Shaping a minibinder against thioredoxin

Our target is thioredoxin from Methanohalophilus, a member of a family of small proteins that reduce disulfide bonds.

Target sequence: MSTSEPVTEAINTNLYKVNSLAFEQEVVKAETPVVVDCFAKWCAPCKKMAPMFEEVAAEYENQVKFVIIDLDKSKDIAKQYHVVGIPTLLLFDRGEVKEKLVGNTTKDKLKASIEEVFKIKSE

The starting binder, 82 residues long: QYVIFKLEDKSKAKKFVKLFKIAFGAPINGEEPTADSDGIIYIPESYYESDELSDEEGKEAFVEFIINWGAFKDIFDLEYLQ

Folding the sequences together gives this model.
């Protein structure tokens, strides 16, 4: 059965928006760790977190890739990774989810999780 | 204000509020969701207000999302009231 094509859109420095079909290549098969922000356009906490996510993404350029995905359009991804609320951050390393951060978070908490989970620090 | 749902099974009202707060967080400087004894759920606008959408568009998108959200749809039977 045919499906739509993978779509990847560069949003900002080190930050990419993907659809379900691009998720495998951009997240699961990525050569770096990946942080995925699961959101929806109506989600006020998601919107409040977005500027912080963009800032952190730029700080980890070349160490960790940052991806956003709209779960209104990608319910299959929500089901596959058991995402039960939004915002949710998924921390991927080598195709495996190492950590889930459910709910709004702060820049300091996100950076601490990235560095602990992936054993790295920003440049 | 509020998005208001009615739970078909009012005995699940406390479970709904608990799981909602786990899934969507407690609002920063905002009112938490509540349920009354008749299974009426009140979700404050702090969960769905948005600068990018009009108040009506944000409310409509939020309601559609919640009603069709798989993690919640399988556990709760919700009727949107207003």
């Amino acid at each position: 059965m045919s499906t739509s094509e993978p779509v990847t859109e560069a949003i900002n420095t080190n930050l990419y928006k993907v659809n379900s079909l691009a998720f495998e290549q951009e997240v699961v098969k990525a050569e770096t760790p990946v942080v995925v922000d699961c959101f929806a356009k109506w989600c006020a906490p998601c919107k409040k977190m977005a500027p912080m996510f963009e800032e952190v993404a730029a700080e980890y350029e070349n160490q960790v890739k940052f991806v956003i995905i709209d779960l209104d359009k990608s319910k299959d991804i929500a089901k596959q990774y058991h995402v039960v609320g939004i915002p949710t951050l998924l921390l991927f390393d080598r195709g495996e989810v190492k950590e889930k951060l459910v709910g709004n978070t702060t820049k300091d908490k996100l950076k601490a999780s990235i560095e602990e989970v992936f054993k790295i620090k920003s440049e | 204000q509020y998005v208001i749902f009615k739970l078909e099974d009012k005995s699940k009202a406390k479970k709904f509020v608990k799981l909602f707060k786990i899934a969507f967080g407690a609002p920063i400087n905002g009112e938490e969701p509540t349920a009354d004894s008749d299974g009426i759920i009140y979700i404050p606008e702090s969960y769905y207000e948005s600068d990018e959408l009009s108040d009506e568009e944000g409310k409509e998108a939020f309601v559609e999302f919640i009603i069709n959200w798989g993690a919640f749809k399988d556990i709760f039977d919700l009727e949107y009231l207003q």

The site includes the target's loop around Trp42, the stretch from His82 to Pro87, and Asn104, along with lysines 41, 47, 48, 75 and 79. Every structure and outcome here is computed, and none is confirmed by experiment.

Each candidate makes replacements in the baseline, the best binder so far. We begin with one that the prediction cannot place reliably on the target.

Problem. The first candidate has phenylalanine in place of Tyr47, a binder loop residue with no established contacts. Is it a better binder?

Solution. No, the two are predicted to be on par, so the baseline stays. The ring, now lacking its hydroxyl, only grazes target residues Trp42 through Pro45.

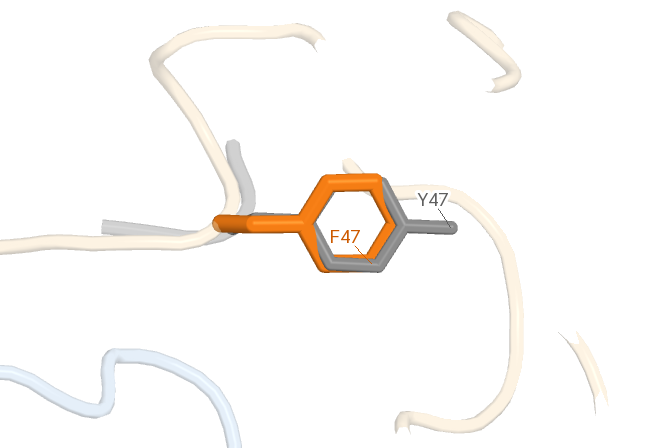
Phenylalanine in place of Tyr47, old side chain gray and new orange; target residues, blue in these close-ups, are too distant to appear here. Dashes in these pictures mark polar contacts in a single prediction; the discussion ignores those that don't recur across predictions.

Problem. With contacts still unknown, would alanine in place of Leu53, in a binder loop, and glutamate in place of Phe62, in its second helix, loosen or tighten the hold?

Solution. The predicted hold loosens. No reliable pose emerges to explain why, though both replacements remove hydrophobic surface.

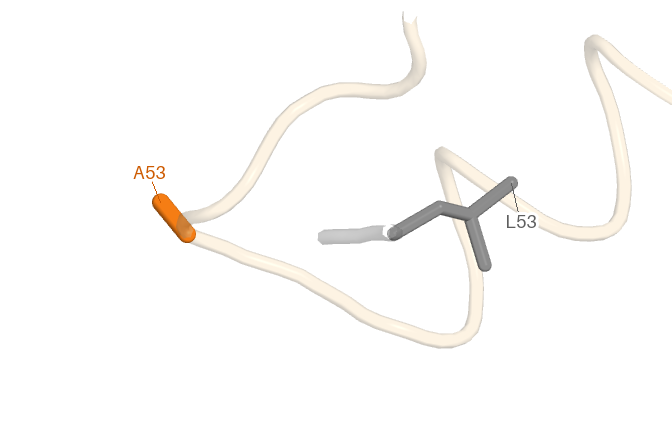
Alanine in place of Leu53, with the old binder overlaid on the new pose and no target residue nearby.

Problem. If the second helix takes tyrosine in place of Phe65 and aspartate in place of Asn68, does the binder hold on any differently?

Solution. Not really; the prediction is much as before. The binder remains unplaced, and the baseline stands.

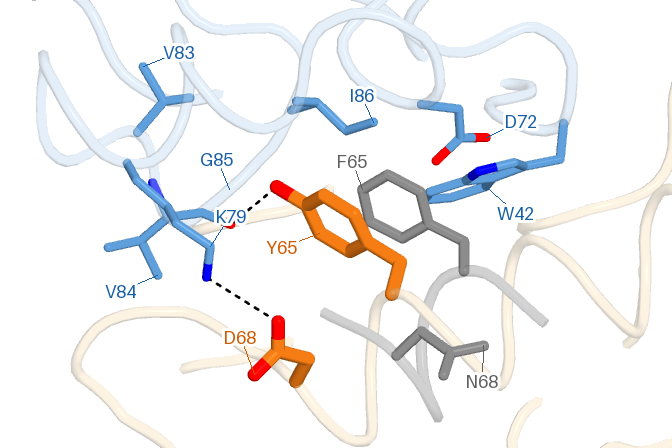
Tyrosine in place of Phe65 and aspartate in place of Asn68, with target residues including Trp42, Lys79 and Val84.

Problem. How would you describe the impact of methionine in place of the binder's Tyr47, with tyrosine in place of Phe72 in its third helix?

Solution. Negative, the prediction says. Without a trustworthy pose before or after, contacts cannot tell us why.

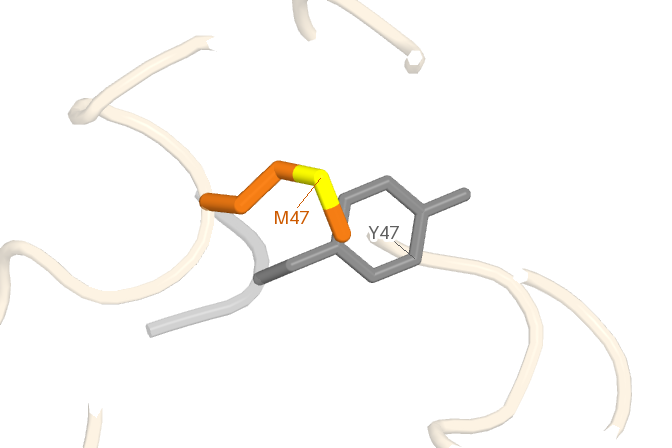
Methionine in place of Tyr47, with the old binder overlaid on the new pose and no target residue nearby.

Problem. Does serine in place of Ile28, in a binder loop, with alanine in place of Gly58, in its second helix, enhance binding?

Solution. Yes, predicted binding improves, and this becomes the baseline. A credible pose appears, with Ala58 brushing target Trp42 and Ser28 making no lasting contact. Alanine may steady the helix, or serine may suit an exposed loop; we cannot separate them.

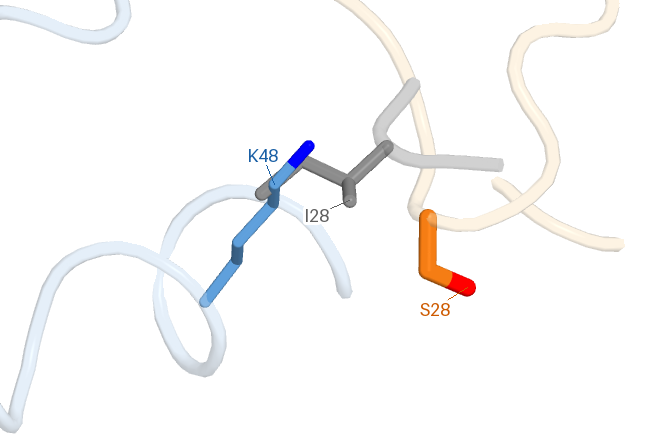
Serine in place of Ile28, with target Lys48 and the old binder overlaid on the new pose.

Problem. Binder Leu53 grazes target Lys41 and Trp42, and binder Phe62 rests against that tryptophan. Which way do phenylalanine in place of Leu53 and methionine in place of Phe62 push binding?

Solution. Nowhere much in the prediction, so neither is kept. Phe53 leans on target Lys41 and Met62 on Trp42, while binder Phe24 leaves target Gly85. Perhaps gain and loss cancel.

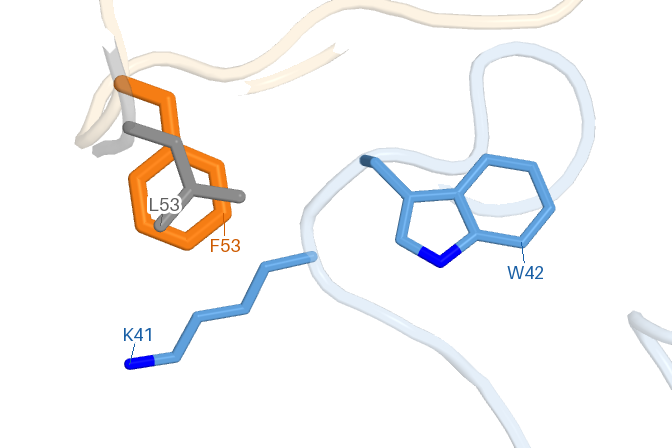
Phenylalanine in place of Leu53, with target Lys41 and Trp42.

Problem. In the binder's loops, Gly25 skims target Asn104 and Glu52 forms a salt bridge with target Lys41. Do lysine in place of Gly25 and aspartate in place of Glu52 make a better binder?

Solution. No, it is predicted to be poorer, and its pose becomes uncertain. Aspartate may be too short for the bridge, or the added lysine unwelcome at a lysine-rich site.

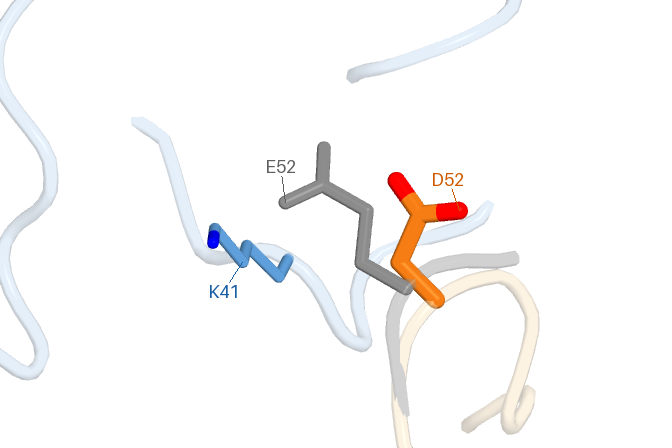
Aspartate in place of Glu52, with target Lys41.

Problem. Binder Ala58 and Phe62 both meet target Trp42, the alanine only lightly. Would arginine in place of Ala58 and tyrosine in place of Phe62 compromise the hold or firm it up?

Solution. They compromise the modelled hold. The pose is no longer dependable, and either replacement could be responsible.

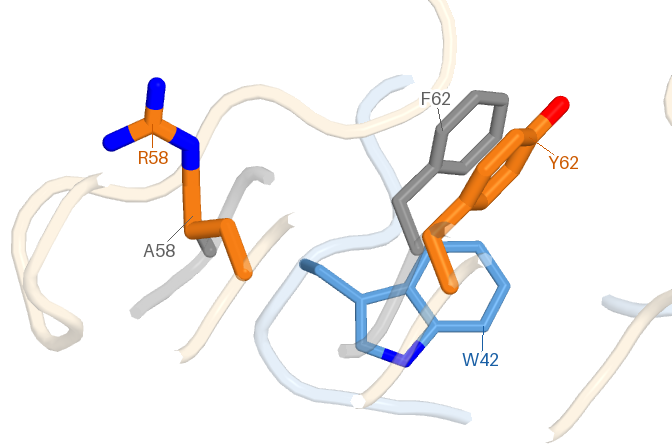
Tyrosine in place of Phe62 and arginine in place of Ala58, with target Trp42.

Problem. With only arginine in place of Ala58, beside target Trp42, does the binder hold on differently?

Solution. Yes, it is predicted to lose hold. Arginine alone unsettles the pose, perhaps because a long, charged side chain fits badly beside the tryptophan.

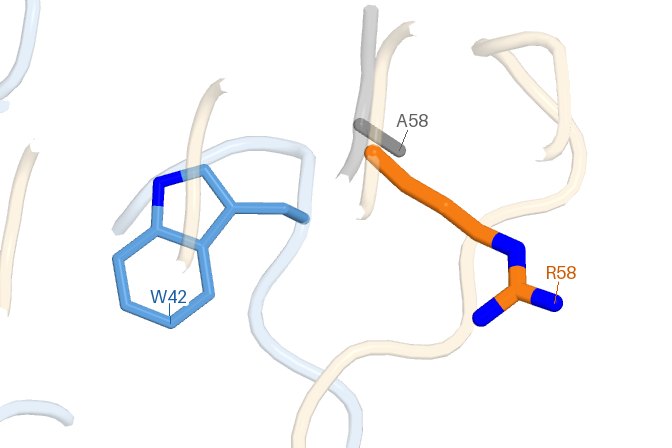
Arginine in place of Ala58, with target Trp42.

Problem. Binder Gly25 just reaches target Asn104, while binder Asn68 has no regular partner. What is the impact of serine in place of Gly25 and glutamate in place of Asn68?

Solution. Positive, as computed, and both are carried forward. Ser25 sits against target Pro45 and hydrogen-bonds to the Asn104 backbone, while Glu68 grazes target Lys79. Elsewhere, binder Ser50 gains a hydrogen bond to the backbone of target Lys41, though backbone bonds to target Ile86 and Ala44 disappear. The new polar contacts plausibly help, but neither replacement can claim the credit alone.

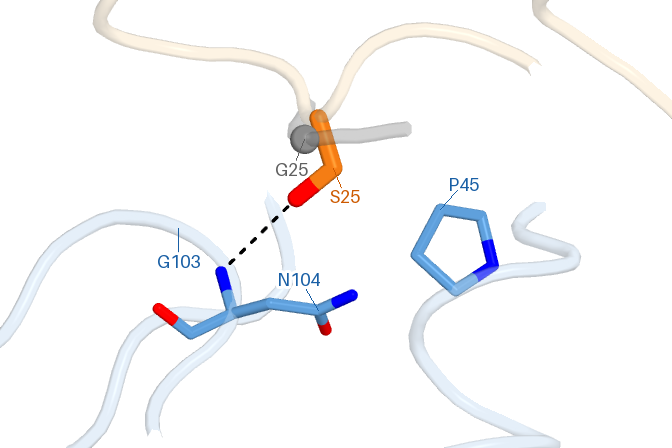
Serine in place of Gly25, with target Pro45, Gly103 and Asn104.

Problem. Ala23, in the binder's first helix, lies against target Val84, and binder Ser28 brushes target Lys48. Do leucine in place of Ala23 and alanine in place of Ser28 enhance binding?

Solution. No, they reduce predicted binding. Leu23 still meets Val84, but contacts with target Gly85, Ala44 and His82 vanish, suggesting that its bulk may wedge the surfaces apart.

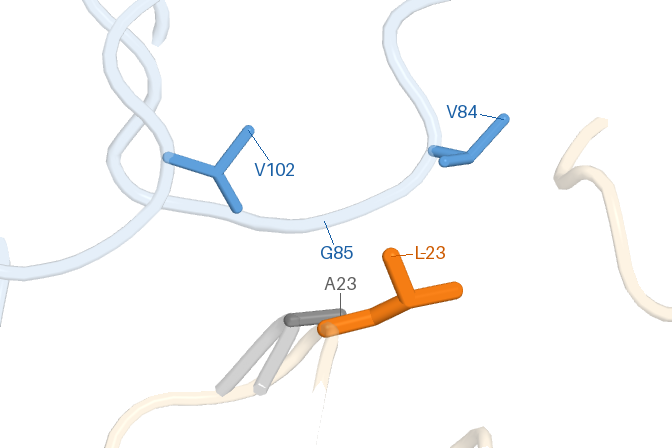
Leucine in place of Ala23, with target Val84, Gly85 and Val102.

Problem. The binder's Leu19, in the first helix, and Phe72 both press on target Val84. Which way do methionine in place of Leu19 and leucine in place of Phe72 push binding?

Solution. Predicted binding stays put, as does the baseline. Both positions lose Val84, possibly offset by a salt bridge from binder Glu49 to target Lys47 and a backbone hydrogen bond from binder Ala23 to target Ile86.

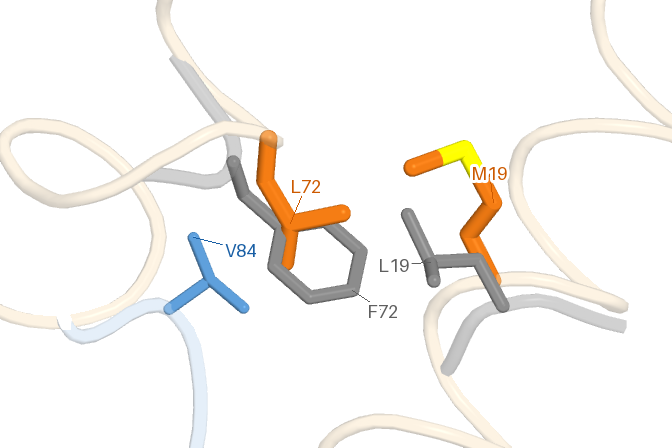
Leucine in place of Phe72 and methionine in place of Leu19, with target Val84.

Problem. Trp69, in the binder's second helix, spreads across target Leu71, Asp72, Lys75 and Ala78. Is the candidate with valine in place of Trp69 a better binder?

Solution. Yes, it is predicted to be far better, and becomes the baseline. Val69 touches only target Lys75, but binder Phe65 now reaches target Leu71, and binder Ala23 bonds to the backbone of target Ile86. Binder Glu52 moves its salt bridge from target Lys41 to Lys47. The smaller side chain may let this binder settle differently.

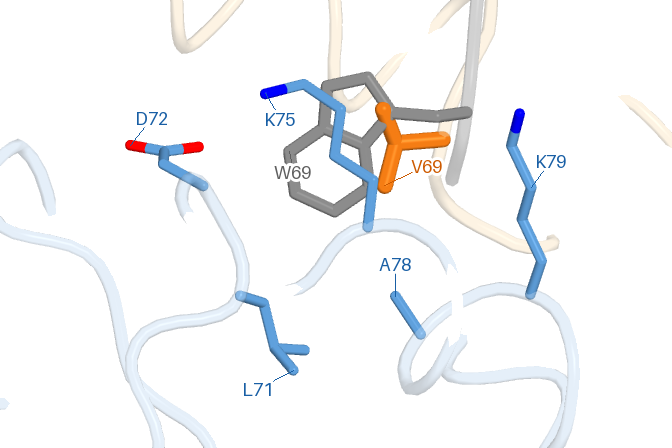
Valine in place of Trp69, with target Leu71, Asp72, Lys75, Ala78 and Lys79.

Problem. Binder Ala23 now engages target Val84 and Ile86, while binder Ala58 still skims target Trp42. Would tyrosine in place of Ala23 and phenylalanine in place of Ala58 tighten the hold or compromise it?

Solution. The predicted hold is severely compromised, and no reliable pose remains. One or both positions probably lack room for a ring.

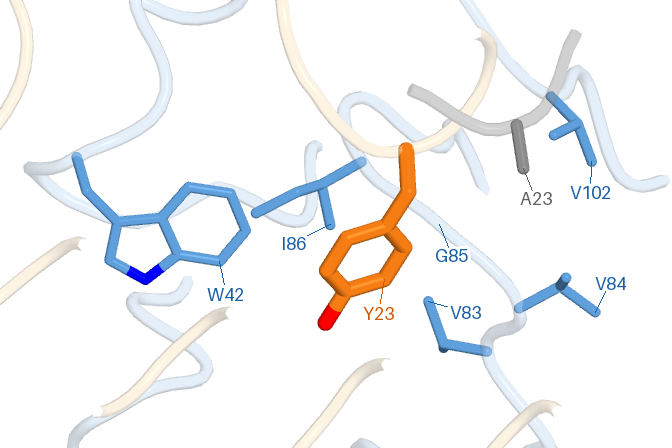
Tyrosine in place of Ala23, overlaid on the earlier pose, with target residues including Val84, Gly85 and Ile86.

Problem. Binder Ser25 touches target Pro45 and hydrogen-bonds to Asn104, and binder Val69 meets target Lys75. With proline in place of Ser25 and tryptophan in place of Val69, does the hold change?

Solution. Not really, by prediction, and the baseline stays. Pro25 trades hydrogen bonds for added packing against target Pro87 and Gly103, while Trp69 regains its broad footprint. Proline may offset the tryptophan's cost, or that cost may depend on its surroundings.

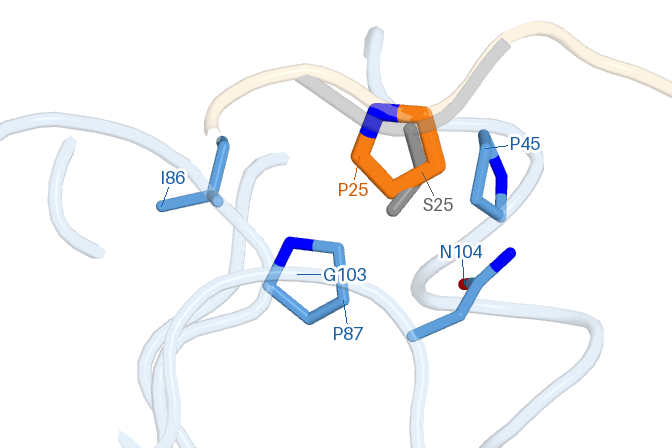
Proline in place of Ser25, with target Pro45, Ile86, Pro87, Gly103 and Asn104.

Problem. In a binder loop, next to the hydrogen-bonding Ser25, Phe24 contacts target Trp42 and Gly85. How would you describe the impact of methionine in place of Phe24 and glutamine in place of Ser25?

Solution. Negligible, as modelled, so neither is adopted. Met24 keeps the same partners, and Gln25 rests on target Pro45 and Asn104 without hydrogen bonds, suggesting that those bonds are dispensable.

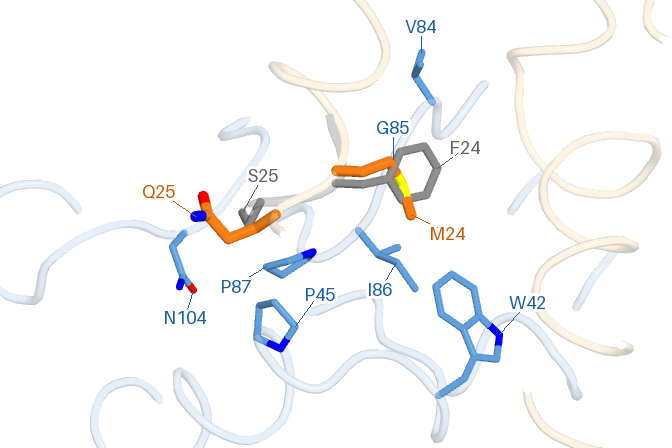
Glutamine in place of Ser25 and methionine in place of Phe24, with target residues including Trp42, Pro45, Gly85 and Asn104.

Problem. Binder Glu68 only grazes target Lys79, and binder Phe72 leans on target Val84. Do aspartate in place of Glu68 and leucine in place of Phe72 enhance binding?

Solution. Yes, computed binding improves, and both enter the baseline. Asp68 forms a salt bridge with Lys79, and Leu72 keeps Val84, joined there by binder Leu19 and Phe24. The shorter acid may position its charge better and leucine may make room for neighbours, but neither is tested alone.

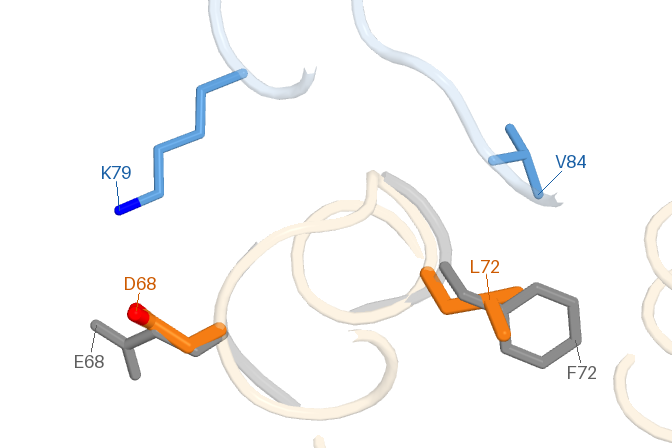
Leucine in place of Phe72 and aspartate in place of Glu68, with target Lys79 and Val84.

Problem. In the binder's loops, Ser11 has no steady partner, while Ser50 hydrogen-bonds to the backbone of target Lys41. In which direction do proline in place of Ser11 and aspartate in place of Ser50 push binding?

Solution. Sharply downward in the prediction, leaving the pose uncertain. Aspartate lacks serine's hydroxyl donor and may forfeit the bond, though proline could also disturb the fold.

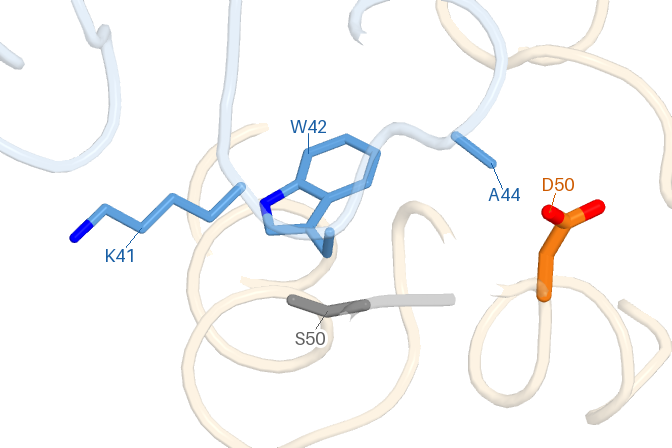
Aspartate in place of Ser50, overlaid on the earlier pose, with target Lys41, Trp42 and Ala44.

Problem. Binder Leu53 now lies against target Lys41, and binder Ala58 brushes target Trp42. Do glutamine in place of Leu53 and lysine in place of Ala58 give a better binder?

Solution. No, it is predicted to be far poorer. Neither new residue keeps a contact, binder Ser50 loses its bond to target Lys41, and binder Phe65 leaves target Gly85. Long polar side chains may suit this patch poorly.

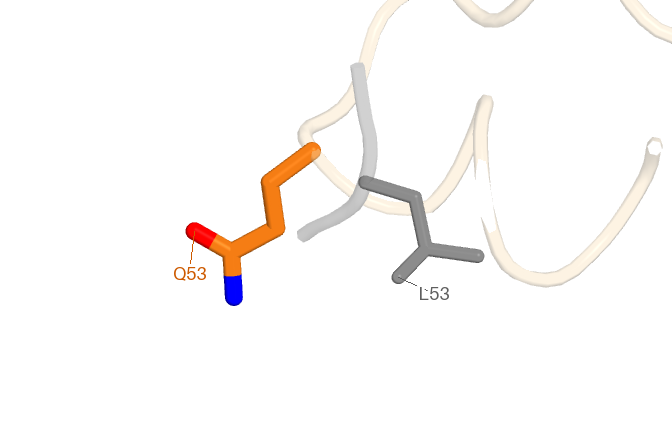
Glutamine in place of Leu53, with the old binder overlaid on the new pose and no target residue nearby.

The best design overall is therefore the candidate that adds Asp68 and Leu72 to the earlier Ser25, Ser28, Ala58 and Val69. It is predicted to bind far better than the start, with a confidently modelled interface.

Final sequence: QYVIFKLEDKSKAKKFVKLFKIAFSAPSNGEEPTADSDGIIYIPESYYESDELSDEEAKEAFVEFIIDVGALKDIFDLEYLQ

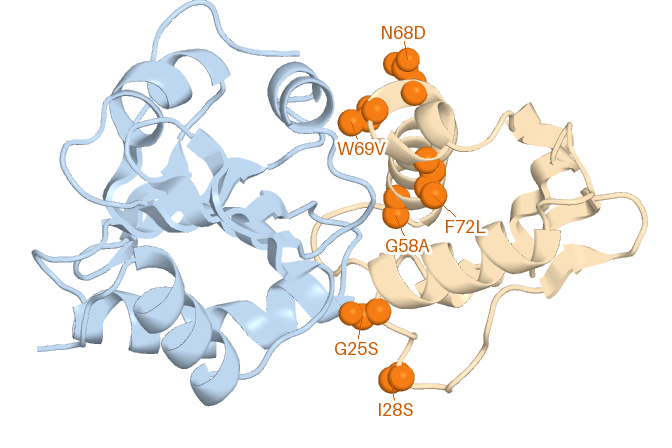
The final complex, target pale blue and binder pale orange, with side chains that differ from the start as orange spheres.

What, then, does this target want? The predictions favor hydrophobic cover for two target residues: Trp42, met by binder Phe24, Tyr48, Phe62 and Phe65, and Val84, met by binder Leu19, Ala23, Phe24, Ala71 and Leu72. Methionine appears tolerable at binder positions 24 and 62. Backbone hydrogen bonds tie binder Ala23, Glu49 and Ala71 to target Ile86, Trp42 and Val83, respectively.

Around that core, they favor acids facing lysines, with binder Asp51, Glu52 and Asp68 paired to target Lys47, Lys41 and Lys79. Elsewhere on the binder they favor serine at 50, a hydrophobic residue at 53 and compact valine at 69, while position 25 seems to accept serine, proline or glutamine.

They disfavor bulky side chains at binder positions 23 and 58, lysine at 25, and aspartate at 50 or 52. Of these warnings, only arginine at 58 is tested alone; the rest are inferred from paired replacements.